# Mutating a minibinder against a Solanum F-box associated protein

The target was an F-box associated domain-containing protein from Solanum, possibly a single domain of it.

Target sequence: MTEAFFKAAIYSLNSDSWKTLEDFKPGVSYCGSAKFVNRKVHWITKHRHCWGITSIDLVDEKWGKVELPSDIKEGGLKLGLLGSDLSVLCNNDERTHSDVWVMKEYGVKASWTKLYTITYPENYNLSPPLFTYNKGEILLAFKSTFAIYDPKNDSITYPEVPNVEVTSIYEYMDVELFIESLVCPDLPNED

The starting design, a 63-residue minibinder: SMSIDITLRRGKDANGRTVLKADATVDDDDVEVEVVDVVVDEENGLIVILIGIDASARRRRRR

Predicted starting complex, target first:
């Protein structure tokens, strides 16, 4: 019987110390890249047949939940940030459309607003992509394909060779997690 | 009760930017560990590492 689970470890630069947070429950999965918003880290999580967003407040170390839009009941989800707002992209079952939702007011379920419905050409069978804003457009990063959605014209294009700036953002969609000032003179060099 | 060793290091992304990387190991041949995510809270000086743990992966791989 296969058993997979997740554990979170927190390192404090100020105290040079580690903590572990046990969040093992049978059947709970943490999905995708985390998003840091409102001083909390968020992941898409699945427990049995229920999808949700799980958060952790790094200051008080308490786990929390953020409810998904009521219209989202099945998988095909990707967590993202549009500007500074928590966002979710949801594929329909046929993988022909993606709805992009944004939480206009953090923590308020009723503030979830469907901003866009992105239509893909014909029977496109893709996993939910990474997504972010760039210059009024939405960049979509699939496993092997890159796309740009233009909400002004309700159009999608598939550039053959993305420019270097877009490609680097795509490959490292953790730009908000980048540590420019972290020169770690006090981090342990352990193996 | 398993013991997981985590090593933090400086790495480079494809554009030469310095990024924080983490590696995780466990002293148990029947267990595979993988760093799933590294999240930084610069304001509070905290680094969160999410680790996936799979006790059955070695049977599937066969060596």
């Amino acid at each position: 019987m296969t058993e997979a689970f997740f554990k979170a470890a927190i390192y404090s630069l100020n105290s040079d110390s580690w903590k572990t947070l046990e969040d093992f429950k049978p059947g709970v999965s943490y999905c995708g890249s985390a998003k840091f918003v409102n001083r909390k880290v968020h992941w898409i999580t699945k427990h049995r047949h229920c999808w949700g967003i799980t958060s952790i407040d790094l200051v008080d170390e308490k786990w929390g939940k953020v409810e998904l839009p009521s219209d989202i009941k099945e998988g095909g989800l990707k967590l993202g940030l549009l500007g500074s707002d928590l966002s979710v992209l949801c594929n329909n079952d046929e993988r022909t459309h993606s709805d992009v939702w944004v939480m206009k007011e953090y923590g308020v379920k009723a503030s979830w607003t469907k901003l866009y419905t992105i239509t893909y050409p014909e029977n496109y069978n893709l996993s939910p992509p990474l997504f972010t804003y760039n210059k009024g457009e939405i960049l979509l990063a699939f496993k092997s394909t890159f796309a740009i959605y233009d909400p002004k014209n309700d159009s999608i294009t598939y550039p053959e060779v993305p420019n270097v700036e877009v490609t680097s953002i795509y490959e490292y969609m953790d730009v908000e997690l980048f540590i420019e000032s972290l020169v770690c003179p006090d981090l342990p060099n352990e193996d | 009760s398993m013991s997981i060793d985590i090593t933090l290091r400086r790495g480079k992304d494809a554009n030469g930017r310095t990024v924080l990387k983490a590696d995780a190991t466990v002293d148990d041949d029947d267990v595979e560990v993988e760093v799933v995510d590294v999240v930084v809270d610069e304001e509070n000086g905290l680094i969160v590492i999410l680790i996936g743990i799979d006790a059955s992966a070695r049977r599937r791989r066969r060596r």

The site centred on a target strand running from Phe5 to Ser12, with Trp18, Trp43 and Leu58 nearby. The binder's fourth strand paired with it through backbone hydrogen bonds, while the other three strands added side-chain contacts. All structures and binding effects described here were predicted by computer, and none was measured.

## I47V/I51E

Binder Ile47 packed against the target's Tyr11 and Leu13, and its backbone bonded to Tyr11. Binder Ile51 made a backbone bond to target Lys7. The candidate ranked far worse than the starting design and had no reliable pose. A smaller side chain or a new charge may have unsettled the pairing strand, but the two effects could not be separated.

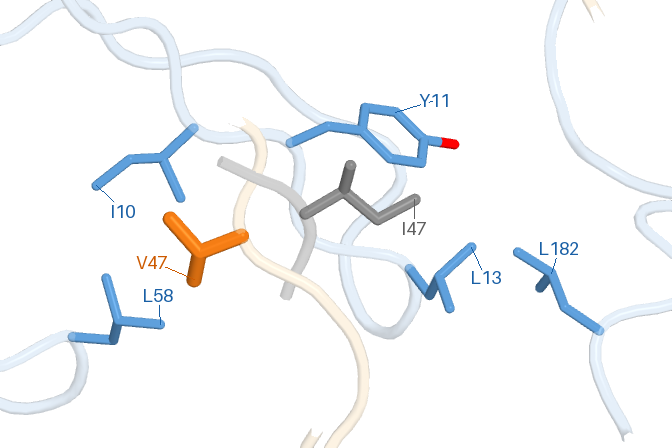
I47V laid onto the earlier pose near target Tyr11 and Leu13, with the old side chain gray, the new one orange and target residues blue. In every panel, a dashed line is a polar contact in that particular model; some don't hold up in repeat predictions, and the text doesn't count them.

## R10K

Arg10, in the binder's first strand, only grazed target Cys184. Predicted affinity increased, and R10K became the running best. Lysine packed against the target's Pro185 and formed backbone hydrogen bonds with Pro188 and Glu190. Since the charge was unchanged, the slimmer side chain may simply have fitted better beside the target's tail.

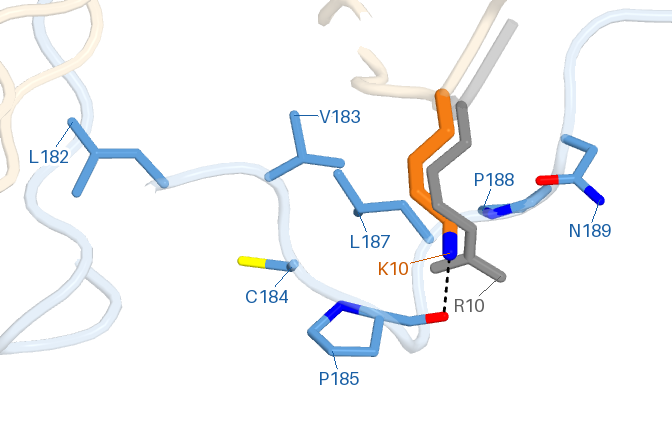
R10K beside target Cys184, Pro185 and Pro188.

## D37K/I53L

Binder Asp37 hydrogen-bonded to the target's Trp43 and the backbone of Ala34. Binder Ile53 paired with target Phe5 and packed against Phe5 and Lys7. This pair was predicted to be severely damaging, and no dependable pose emerged. Lysine cannot accept hydrogen bonds as aspartate does, a plausible cause, although I53L may have contributed.

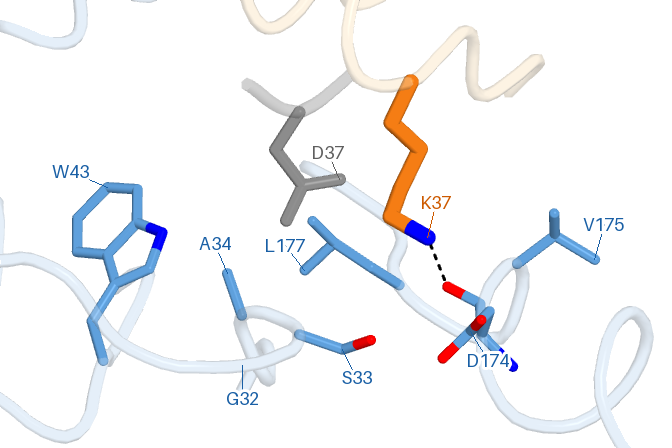
D37K near target Gly32, Ser33, Ala34 and Trp43.

## K21D

Lys21, in the binder's second strand, formed a salt bridge with target Glu190. With aspartate there, the modelled interface deteriorated. The new residue held no steady contact, and the pose shifted. Reversing the charge probably exchanged attraction to the acidic tail for repulsion.

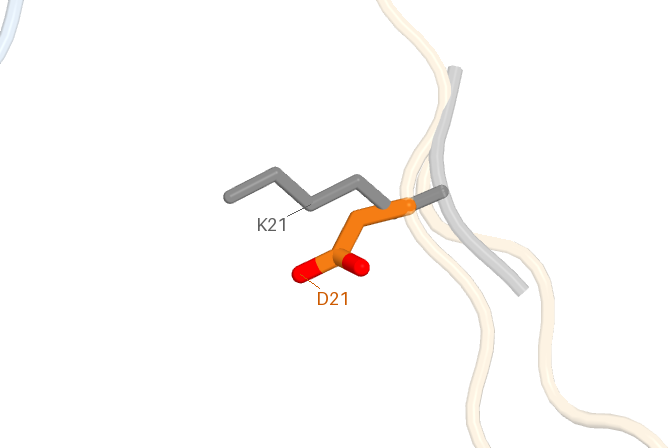
K21D, with the old binder laid onto the new pose and no target residue near enough to draw.

## L8F

Binder Leu8 rested against the target's Tyr11 and Trp18. The candidate ranked worse. Phenylalanine kept Trp18 but touched Ala9 in place of Tyr11, and in the shifted pose binder Ile6 lost its own contact with Trp18. The rigid ring seemed to fit this shared patch less well than leucine.

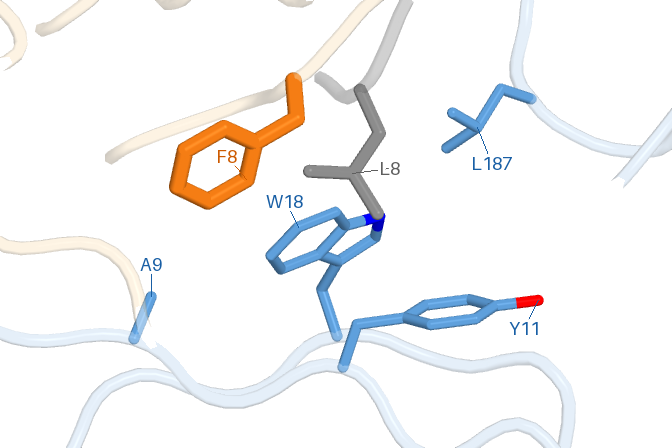
L8F among target Ala9, Tyr11 and Trp18.

## I49V/G52K

Binder Ile49 paired with target Ala9 and packed against Trp18, while binder Gly52 hardly reached the target's Phe5 and Phe6. The modelled interface improved, so both mutations joined R10K in the running best. The pose shifted, with valine preserving isoleucine's contacts and lysine packing against target Ala4 and Phe6. Lysine's hydrocarbon stem may have covered surface that glycine left bare, but neither mutation was tested alone.

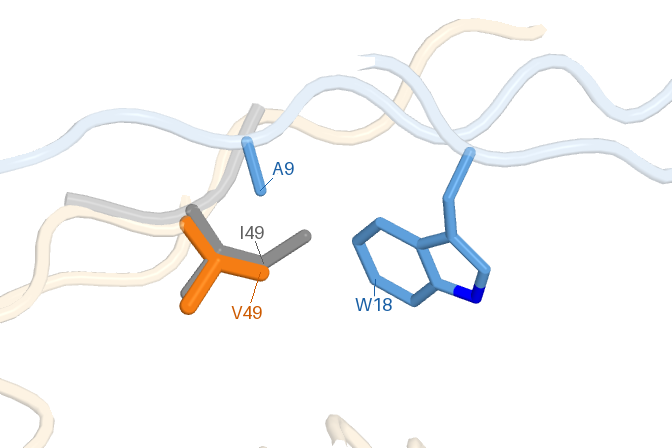
I49V beside target Ala9 and Trp18.

## N15D

Asn15, in a binder loop, hydrogen-bonded to target Ser168. Predicted affinity was essentially unchanged, and the mutation was not kept. Aspartate made no lasting contact, suggesting that this bond had contributed little.

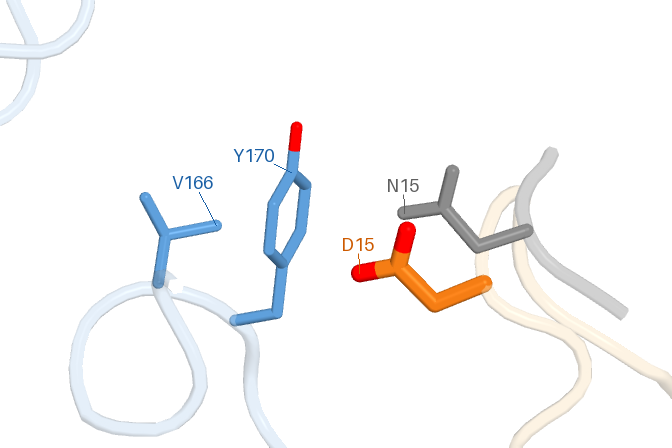
N15D near target Val166 and Tyr170, with the old binder laid onto the new pose.

## V19A/V48L

Binder Val19 packed against target Tyr172, and binder Val48 against target Leu58. The pair was predicted to be tolerated, with no clear gain to carry forward. Alanine only brushed the target's Ser181, whereas leucine kept Leu58 and also reached Trp43. The pose shifted, and contacts gained and lost may have cancelled out.

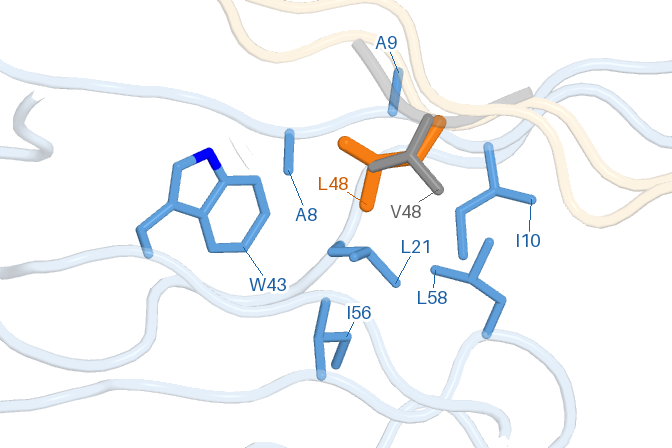
V48L near target Ile10, Trp43 and Leu58.

## I6Y/V49Y

The binder's Ile6 and Val49 both leaned on target Trp18, and Val49 also paired with Ala9. Predicted affinity decreased sharply. Binder Tyr49 retained those contacts, but Tyr6 left Trp18 for the target's Ala9 and Thr20 as the pose moved. Two added rings may have overcrowded the patch, though their shares of the loss were unknown.

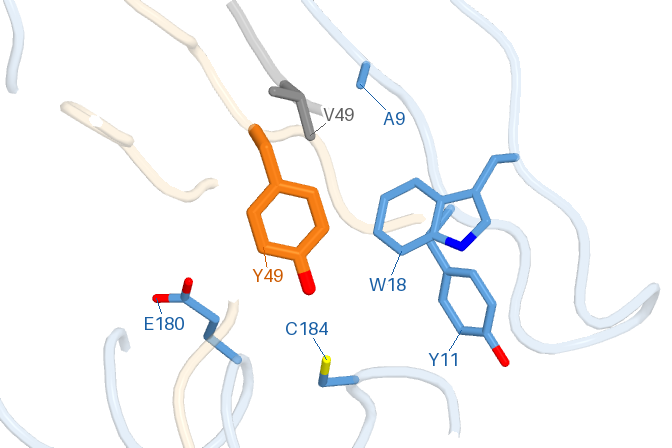
V49Y near target Ala9, Tyr11 and Trp18.

## I47F

In the running best, binder Ile47 paired with and packed against target Tyr11. Phenylalanine was predicted to be damaging. It kept those contacts and added target Leu13, but binder Val39, Glu42 and Lys52 each lost packing elsewhere. The larger ring may have gained its local contact at the expense of the wider fit.

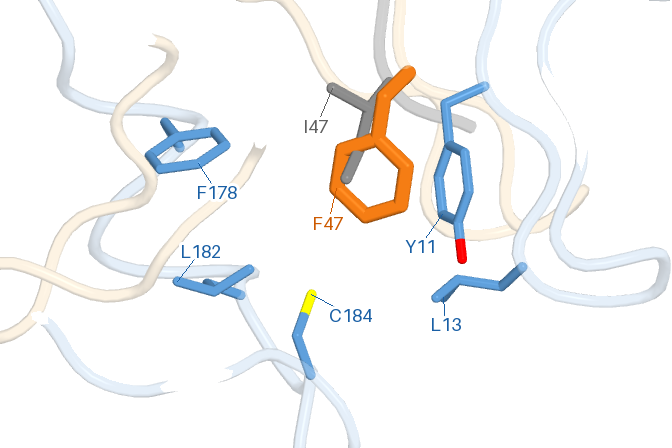
I47F beside target Tyr11 and Leu13.

## N15S/I53Q

Binder Asn15 bonded to target Ser168, while binder Ile53 paired with target Phe5 and touched both Phe5 and Lys7. The candidate ranked about level with the running best, which stayed in place. Serine had no steady contact, and glutamine kept both interactions with Phe5 but lost Lys7. Neither the loop bond nor the Lys7 packing appeared essential.

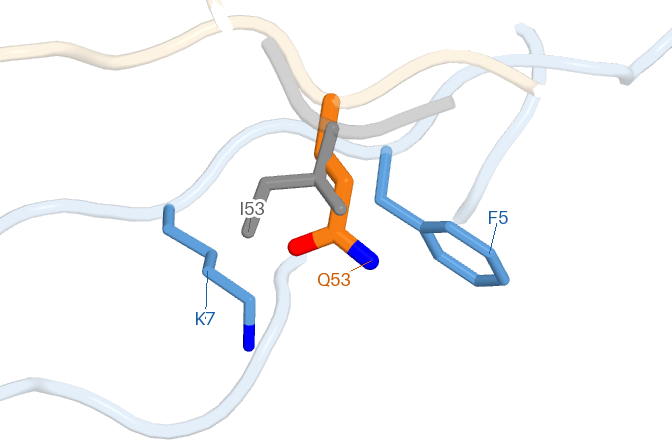
I53Q beside target Phe5 and Lys7.

## V49G

Binder Val49 supplied a backbone bond to target Ala9 and side-chain packing on Trp18. The modelled interface deteriorated greatly. Glycine kept the bond but lost Trp18, and the pose shifted. Backbone pairing alone seemed insufficient here, and glycine's flexibility may also have weakened the strand.

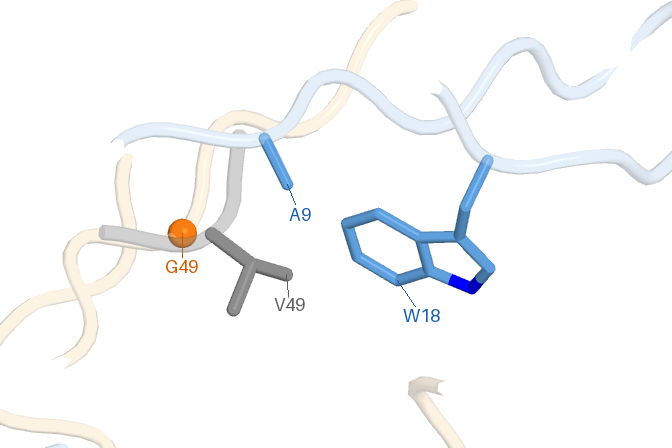
V49G beside target Ala9 and Trp18.

## L20A/K21R

Binder Leu20 made only glancing contact with the target's Val175 and Ile179, and binder Lys21 by now had no steady partner. The combination was predicted to be advantageous and became the running best. In a shifted pose, arginine packed against target Leu177, alanine grazed it, and binder Ile47 regained target Leu13. Trimming one side chain and lengthening its neighbour may have suited the helix holding Leu177, but neither could be credited alone.

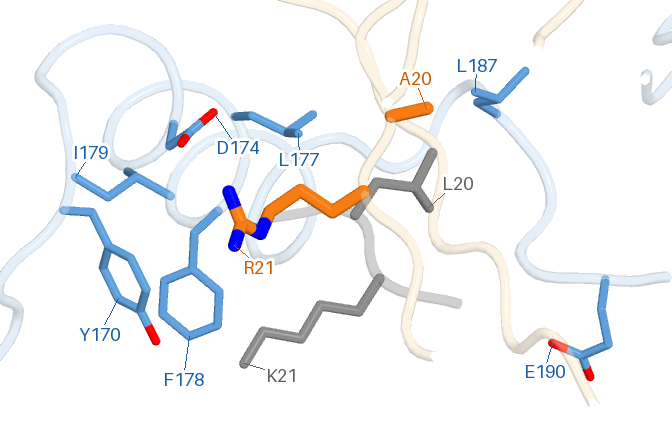
L20A/K21R near target Asp174, Leu177 and Phe178.

## L8T/I47W

Binder Leu8 packed against the target's Tyr11 and Trp18, and binder Ile47 against Tyr11 and Leu13. Predicted affinity fell steeply. The pose shifted, threonine lost Tyr11, and tryptophan lost Leu13 while keeping its backbone bond. A small polar residue and a very bulky one probably matched this patch poorly, though either could have dominated.

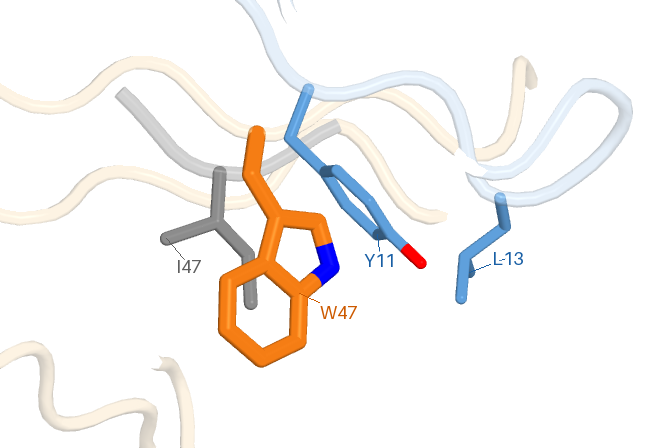
I47W beside target Tyr11 and Leu13.

## I51L

The one steady contact of binder Ile51 was its backbone bond to target Lys7. The leucine candidate ranked worse. That bond survived and new contacts appeared elsewhere, so the contacts did not explain the result. One possibility is that isoleucine, which branches next to the backbone, supported the strand conformation better.

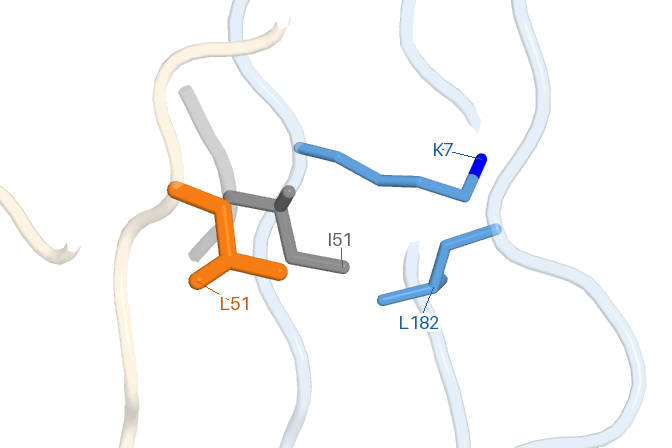
I51L near target Lys7 and Leu182.

## K10P/I47V

Binder Lys10 had by now settled against the target's Tyr11 and Leu13, which binder Ile47 also touched. The modelled interface deteriorated. In the shifted pose, proline made no steady contact and valine kept only its backbone bond to Tyr11. Both side chains had thus left the same patch, and proline, lacking a backbone NH, may also have disrupted its strand.

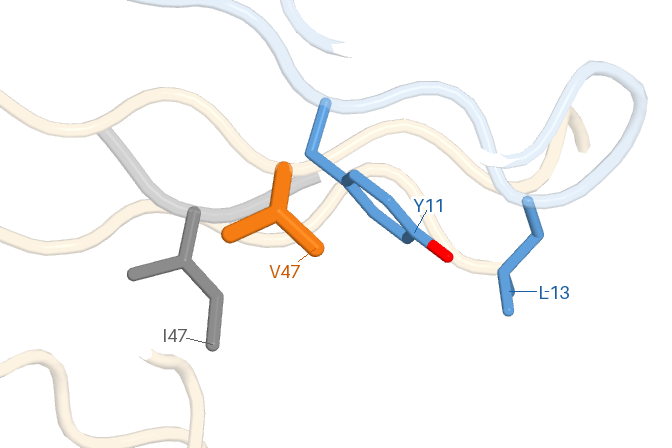
I47V beside target Tyr11 and Leu13.

## I53T/A55E

Binder Ile53 paired with target Phe5 and packed against Phe5 and Lys7, whereas Ala55, in a binder loop, had no steady contact. Predicted affinity decreased. The pose shifted, and threonine kept the pairing but traded its packing for another hydrogen bond to the Phe5 backbone. Glutamate found no partner. Lost packing on Phe5, which glutamine had preserved, may have mattered, as may the added charge.

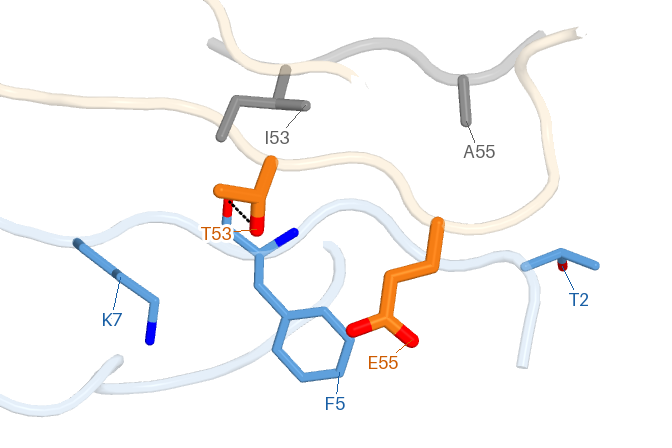
I53T/A55E near target Thr2, Phe5 and Lys7.

## The best design

The best design carried R10K, L20A, K21R, I49V and G52K. It ranked far better than the starting design, and its interface was predicted with confidence.

Final sequence: SMSIDITLRKGKDANGRTVARADATVDDDDVEVEVVDVVVDEENGLIVVLIKIDASARRRRRR

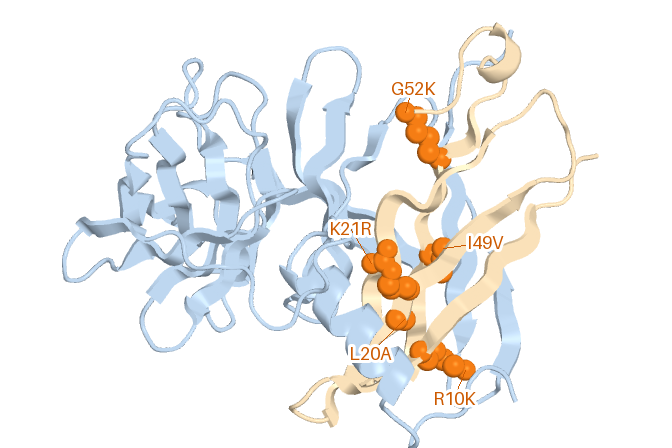
The whole final complex, with the target pale blue, the binder pale orange and side chains that differ from the start as orange spheres.

## What this target wants from a binder

The predictions favored an intact pairing strand, with binder positions 45, 47, 49, 51 and 53 bonded to the backbones of target Leu13, Tyr11, Ala9, Lys7 and Phe5. Around the target's Tyr11, Leu13 and Trp18, they favored medium-sized aliphatic side chains: binder Ile6, Leu8, Ile47 and Val49. Isoleucine was preferred to leucine at binder position 51, and position 53 appeared to need a side chain able to pack on Phe5.

Binder Leu46, Val48 and Leu50 covered a further hydrophobic surface that included the target's Phe6, Ile10, Trp43 and Leu58. Binder Asp37 supplied hydrogen bonds and Glu43 a salt bridge to target Arg39, although none of these five positions was varied alone. Long, basic side chains were favored at binder positions 10, 21 and 52, the last two as parts of double mutations, while position 15 appeared permissive.

The predictions argued against aromatic rings at binder positions 8 and 47, glycine at 49 and aspartate at 21. Tyrosines at 6 and 49, threonine at 8, proline at 10, lysine at 37 and glutamate at 51 also warrant caution, though they appeared only in double mutants.